# Designing a minibinder for the ribonuclease P protein component

The target is the ribonuclease P protein component from Bacillales.

Target sequence: MERKLRLRSKEDFSRIYRSGKSFANSQFVVYWRRKPDPGLYRLGISVSSKLGGAVVRNRMRRMIKEIVRLNGSRIVEGTDMILIVRKPAISLPYIEMERSVLHVLRKAGLTKGSTPPPAQDRRPYRPGPGGGKPKTPGGAPRAFHCQ

Starting binder: EPNFIPRSLDVEGKNVEAKAKLLGPEKNGAPFLVAYEEDGKTYYALARLPKGENKLKLDVDIDEETFKIMAQ

This is the structural model for those sequences.
């Protein structure tokens, strides 16, 4: 299940990095992109050899995969993401790592229902301009545009 | 034809020479894919060029697989 949820191709990674967005906390950096055709999320994990040997890196990958899998229903659909481990993450126990992974995803806007503490947004929808198609007033001076 | 060129990289306050590839036209802090050596080993990272500087600053170390995927 994990194979369908893995980023695999060069084109996918390049697309995420060049045109996607990123956010970082002290332990992780996430790069992501939303696809126009929503579906399951896909995940890539990067753990530099500078952070530890194969045993350490494999443990990090396993923990992060499990954290994301157990919270997969909270992840916004159609998200392709790369989680990159930073050095301070290496020593975290599972509970703290889970908190940090979910924190970076939430701050990146990649979790459903984690309404940020109502910081803000009071735009339930923008009547007309944001939620629907922009409306051109009938009789707008589009004659000026009808060339 | 490798699109990697030598550039200076700041790794936690140390200056090292890296092989660096620009990863497209970013706005501020142009992004680079880098390979550098430390203690005889090769490492890979994402780095940025801060405004007004000519030395890359390390952003985050990555694994070789991610580097190879992005380097194409």
């Amino acid at each position: 299940m994990e194979r369908k949820l893995r980023l695999r191709s060069k084109e996918d990674f390049s697309r995420i990095y060049r045109s996607g967005k990123s956010f970082a906390n002290s332990q992780f950096v996430v790069y992501w992109r939303r696809k126009p055709d929503p579906g399951l999320y896909r995940l890539g994990i990067s753990v530099s050899s500078k952070l530890g040997g194969a045993v350490v890196r494999n443990r990090m990958r396993r923990m992060i995969k499990e954290i994301v899998r157990l919270n997969g229903s909270r992840i916004v659909e159609g998200t392709d993401m790369i989680l990159i481990v930073r050095k301070p993450a290496i020593s975290l126990p599972y509970i703290e790592m889970e908190r940090s992974v979910l924190h970076v995803l939430r701050k990146a806007g990649l979790t459903k229902g984690s309404t940020p503490p109502p910081a803000q947004d009071r735009r339930p929808y923008r009547p007309g301009p944001g939620g629907g198609k922009p409306k051109t007033p009938g009789g707008a001076p589009r004659a000026f545009h009808c060339q | 034809e490798p699109n990697f060129i030598p550039r200076s990289l700041d790794v936690e306050g140390k200056n090292v020479e890296a092989k660096a590839k620009l990863l497209g036209p970013e706005k501020n802090g142009a992004p680079f894919l880098v390979a550098y050596e430390e203690d005889g080993k090769t490492y890979y990272a994402l780095a940025r060029l801060p405004k007004g500087e000519n030395k890359l600053k390390l952003d985050v170390d990555i694994d070789e697989e991610t580097f190879k995927i992005m380097a194409q």

Every structure and outcome here is a computer prediction, and none has been measured in the laboratory.

## The binder's helix and neighbouring strands

In the starting design, our first reference, binder Asp61 grazes target Lys50 and Ile84, and binder Met70 packs against target Tyr17. Which way does binding move with asparagine in place of Asp61 and arginine in place of Met70?

Result: Sharply downward, by prediction. The binder shifts, with Asn61 making a backbone hydrogen bond to target Ser46 and Arg70 a salt bridge to target Glu2. These apparently fail to make up for lost packing on target Tyr17 and Ser46.

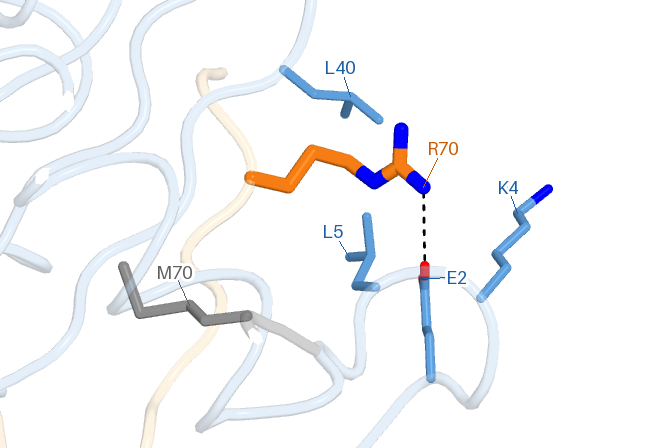
Arginine in place of Met70 near target Glu2, Leu5 and Leu40, with the old side chain gray, the new one orange and target residues blue. Dashes in these pictures mark polar contacts in a single prediction; the text goes by what most predictions agree on, which may be fewer bonds.

Binder Leu46 rests on target Tyr17 and Tyr31, and binder Asp59 brushes that same Tyr31. Assume glutamine in place of Leu46 and alanine in place of Asp59: does binding drop?

Result: No, it is predicted to stay level, and the reference stands. In a shifted pose, Gln46 hydrogen-bonds to target Tyr31 and Ala59 meets target Tyr125, perhaps offsetting the lost leucine contacts.

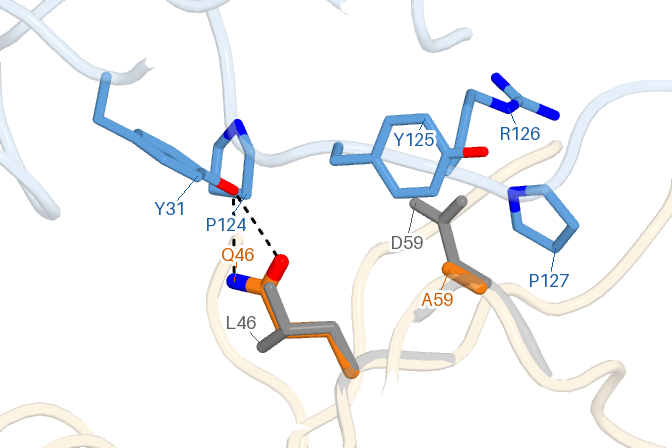
Glutamine in place of Leu46 and alanine in place of Asp59, with target Tyr31 and Tyr125.

Binder Arg48 skims target Ser22 and Tyr31, while binder Asp63 hydrogen-bonds to target Ser46 and forms a salt bridge with target Arg61. Does a variant with methionine in place of Arg48 and leucine in place of Asp63 at least match the reference?

Result: No, it is predicted to fall far short, and no reliable complex emerges. Leucine lacks aspartate's charge and side-chain hydrogen bonding, making position 63 the likelier cause.

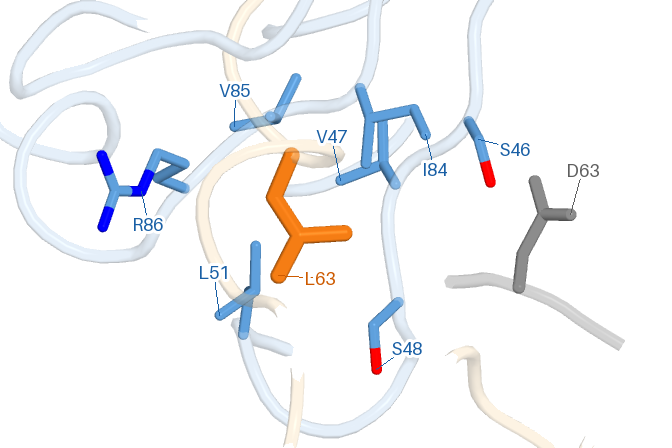
Leucine in place of Asp63 near target Ser46, Val47 and Ser48.

Binder Ile62 lies against target Ile84, and binder Met70 against target Tyr17. Is methionine in place of Ile62, with glutamate in place of Met70, a good or bad idea?

Result: Bad, as predicted binding drops steeply and the binder's placement becomes uncertain. Burying a charge against an aromatic ring may be costly, though either replacement could be responsible.

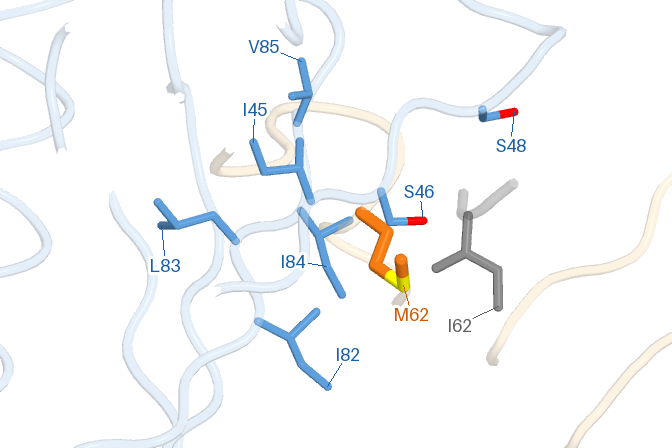
Methionine in place of Ile62 near target Ile45, Ser46 and Ile84.

Binder Glu38 forms a salt bridge with target Lys50, and binder Gln72 leans on target Lys10. How would isoleucine in place of Glu38 and methionine in place of Gln72 change engagement?

Result: Modelled engagement is about unchanged, so the reference stays. Ile38 makes no lasting contact, while Met72 keeps the packing on target Lys10 and adds a backbone hydrogen bond. Binder Asp61 now pairs with target Lys50, possibly standing in for the glutamate.

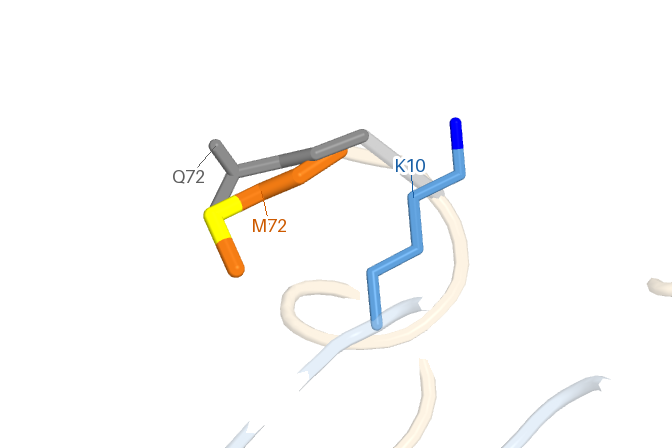
Methionine in place of Gln72 beside target Lys10.

## The binder's sheet and its edges

Binder Pro31 only brushes target Tyr17, and binder Arg48 skims target Ser22 and Tyr31. Do alanine in place of Pro31 and methionine in place of Arg48 damage the interface?

Result: No, predicted binding benefits, and this variant becomes the reference. Both new residues pack on target Tyr17. The binder moves, bringing its Leu23 and the backbone of its Pro25 onto target Arg18 while giving up some contacts with target Val29, Tyr31 and Ile84. Removing proline may let the strand settle, but neither replacement is tested alone.

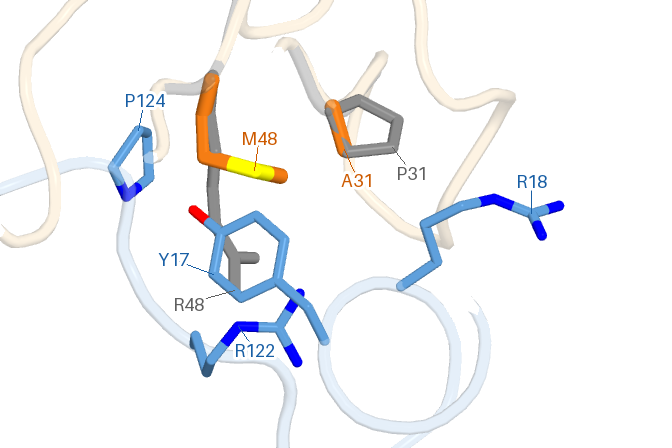
Alanine in place of Pro31 and methionine in place of Arg48, with target Tyr17, Arg18 and Pro124.

Binder Lys21 now sits near the similarly charged target Lys10, and binder Leu58 grazes target Arg126. In which direction does binding go with methionine in place of Lys21 and phenylalanine in place of Leu58?

Result: Upward in the prediction, and both replacements are carried forward. The pose adjusts, with Met21 lightly touching target Lys10 and Phe58 holding no steady contact. Relief of charge repulsion is a plausible reason.

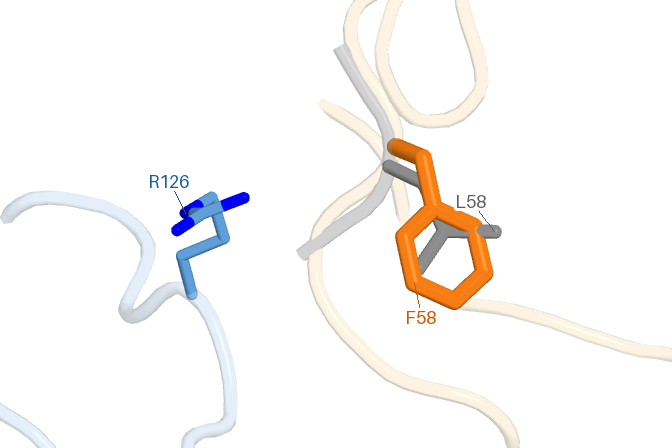
Phenylalanine in place of Leu58, with target Arg126.

Binder Asp10 and Glu12 have no stable contact with the target. Given glutamate in place of Asp10 and aspartate in place of Glu12, is binding expected to drop?

Result: No, it is expected to stay level, and the reference is retained. Although the pose shifts, neither new residue engages the target, and both keep their charge.

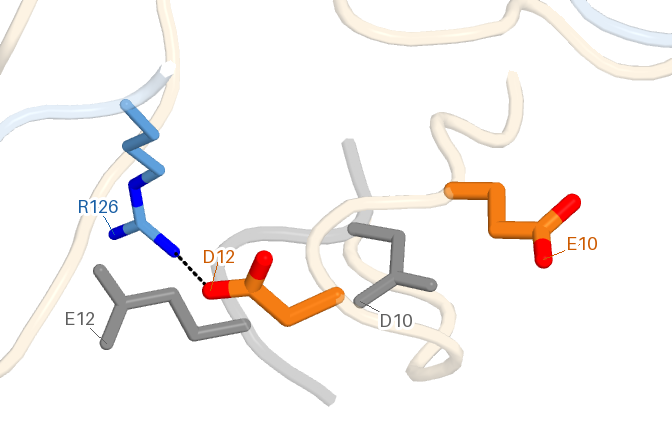
Glutamate in place of Asp10 and aspartate in place of Glu12, with target Arg126.

## Around target Phe13, Tyr17 and Arg18

Binder Leu46 packs on target Tyr17, while binder Thr66 touches target Phe13 and hydrogen-bonds to target Ser46. Is a variant with alanine in place of Leu46 and serine in place of Thr66 at least as good as the reference?

Result: No, its predicted binding is far weaker. Ala46 loses contact, Ser66 bonds to target Tyr17 instead, and the binder shifts, losing contacts with target Arg18. The smaller side chains probably leave the aromatic patch poorly covered.

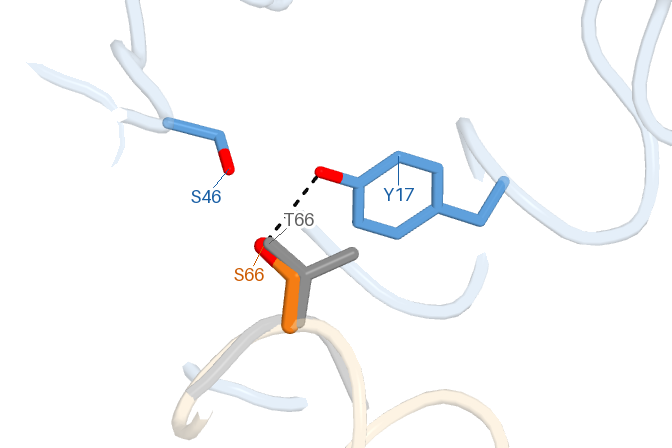
Serine in place of Thr66, with target Tyr17 and Ser46.

Binder Leu23 lies against target Arg18, and binder Ile69 against target Ser9 and Phe13. Good idea or bad: threonine in place of Leu23 and glutamate in place of Ile69?

Result: A bad one, with a large predicted loss. Thr23 bonds to target Tyr17 and Glu69 packs on target Lys10 and Phe13, but the displaced binder loses its hold on target Arg18. Both sites seem better suited to nonpolar side chains.

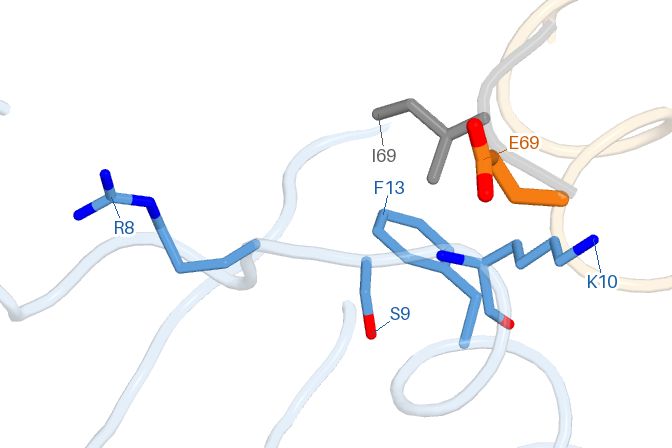
Glutamate in place of Ile69 near target Ser9, Lys10 and Phe13.

Binder Val11 makes no steady contact, and binder Met48 now only skims target Tyr17. What do lysine in place of Val11 and arginine in place of Met48 do to engagement?

Result: They strengthen modelled engagement, giving a new reference. In an adjusted pose, the restored Arg48 packs on target Tyr17 and hydrogen-bonds to its side chain and backbone. This likely explains the gain, since Lys11 lands near the like charge of target Lys50.

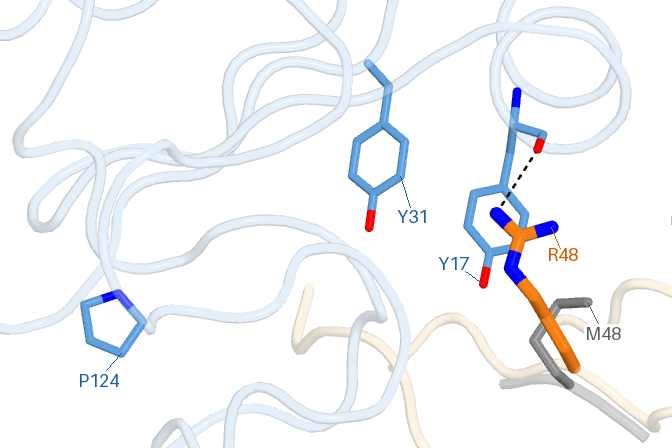
Arginine in place of Met48, with target Tyr17, Tyr31 and Pro124.

## Across the interface, from target Lys50 to Tyr17

Binder Tyr43 packs on target Lys50, and binder Met70 now lies on target Phe13. Would serine in place of Tyr43 and valine in place of Met70 harm the interface?

Result: Yes, predicted binding suffers greatly. Both shorter side chains barely reach their partners, and the binder shifts, losing contacts with target Ser9 and Lys10. Reach appears to matter at one or both sites.

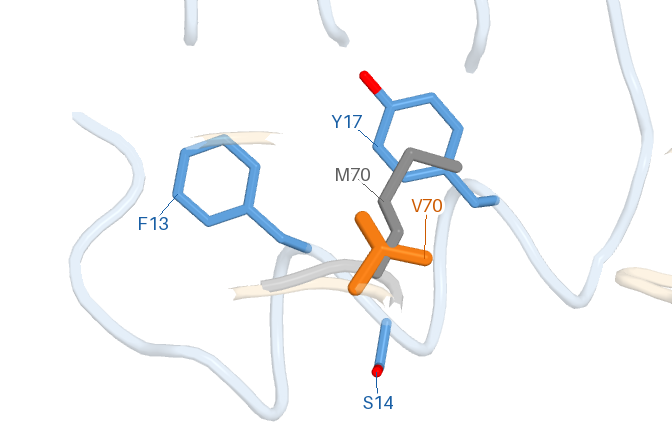
Valine in place of Met70 near target Phe13, Ser14 and Tyr17.

Binder Arg48 bonds to target Tyr17, and binder Val60 nestles against target Tyr31 and Ile84. Where does binding head with glutamine in place of Arg48 and lysine in place of Val60?

Result: Far downward in the prediction, with no dependable pose. Glutamine may be too short to reproduce arginine's bonds, and lysine brings a charge to a hydrophobic patch.

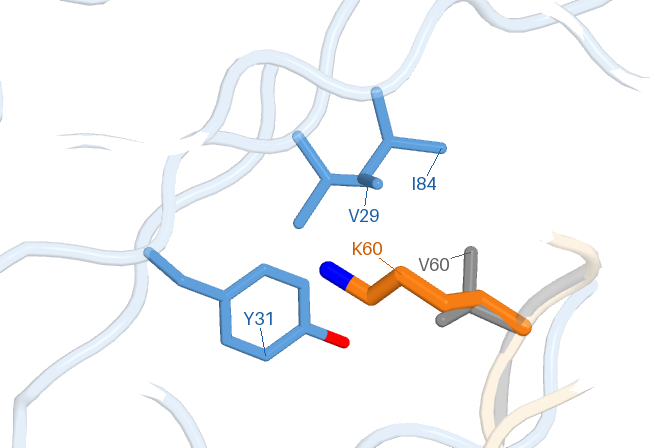
Lysine in place of Val60 near target Val29, Tyr31 and Ile84.

Binder Ala47 grazes target Tyr17, the partner of binder Arg48. Suppose leucine in place of Ala47 and phenylalanine in place of Arg48: would binding fall?

Result: Yes, it is predicted to fall sharply. Neither new residue keeps a steady contact, and contacts with target Arg18 and Tyr31 are lost too. Hydrophobic bulk seems a poor substitute for arginine's hydrogen bonds.

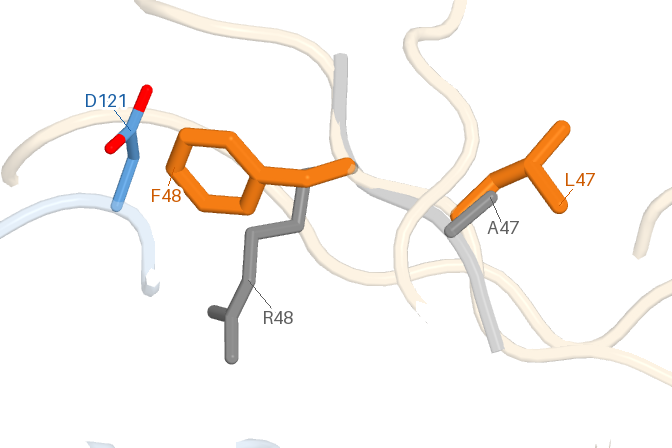
Leucine in place of Ala47 and phenylalanine in place of Arg48, with target Asp121.

Binder Leu23 packs on target Arg18, and binder Tyr43 on target Lys50. Does glutamate in place of Leu23, with arginine in place of Tyr43, measure up to the reference?

Result: No, it is predicted to fall well short. Arg43 hydrogen-bonds to target Ser49 and still touches target Lys50, but Glu23 scarcely meets target Arg18 despite their opposite charges. The binder shifts and sheds other contacts with that arginine, suggesting packing there matters more than charge.

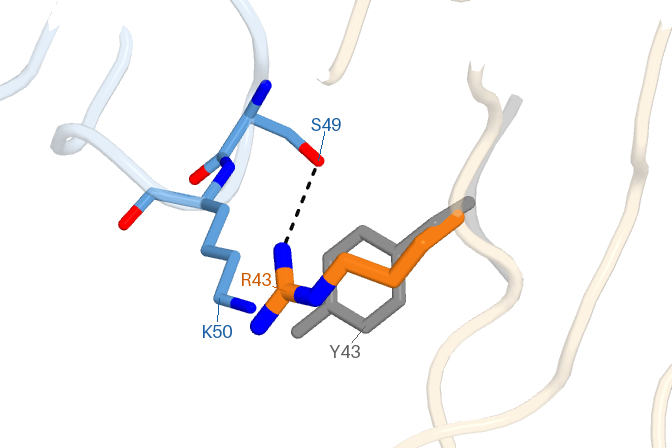
Arginine in place of Tyr43 beside target Ser49 and Lys50.

Binder Met21 brushes target Lys10, and binder Ala31 fits against target Tyr17 and Arg18. Is it a good idea to put phenylalanine in place of Met21 and lysine in place of Ala31?

Result: No, predicted affinity drops steeply. Phe21 grazes target Arg18, and Lys31 bonds to the target backbone at Tyr17, Arg18 and Gly20. However, binder Pro25 and Arg48 lose their bonds to target Arg18 and the Tyr17 backbone, respectively, so the long lysine may crowd out more useful contacts.

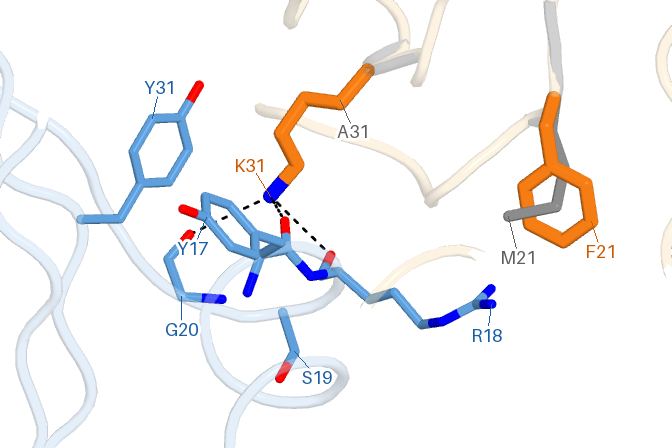
Phenylalanine in place of Met21 and lysine in place of Ala31, near target Tyr17, Arg18 and Gly20.

## What this target wants from a binder

The best design differs from the start by carrying Lys11, Met21, Ala31 and Phe58. It is predicted to bind far better, with a confidently modelled interface.

Final binder: EPNFIPRSLDKEGKNVEAKAMLLGPEKNGAAFLVAYEEDGKTYYALARLPKGENKLKFDVDIDEETFKIMAQ

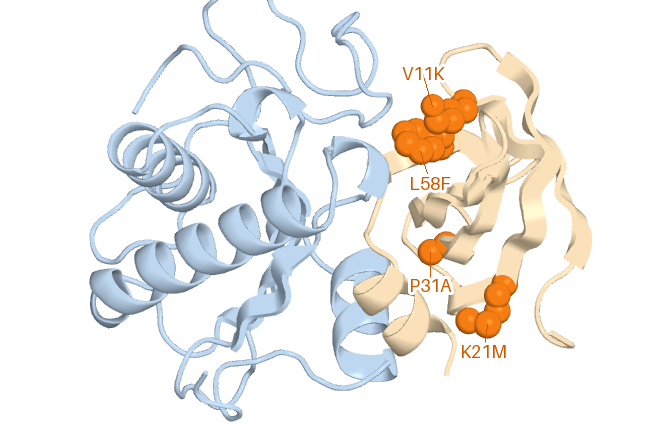
The final complex, with the target pale blue, the binder pale orange and side chains that differ from the start as orange spheres.

Because replacements came in pairs, preferences at single positions are inferences. Around target Tyr17 and Arg18, the predictions favor a small residue at binder position 31, leucines at 23 and 46, arginine at 48 and a backbone hydrogen bond from Pro25. They favor nonpolar cover for target Phe13 from binder Thr66, Ile69 and Met70, and for target Tyr31 and Ile84 from binder Val60.

On the polar side, they favor keeping binder Asp63 against target Ser46 and Arg61. Target Lys50 is best met by binder Tyr36 and Tyr43, with an acidic partner at 38 or 61.

The predictions argue against a positive charge at binder position 21, charges on the hydrophobic contacts, and much shorter packing side chains. They also disfavor new hydrogen bonds gained at the cost of the hold on target Arg18.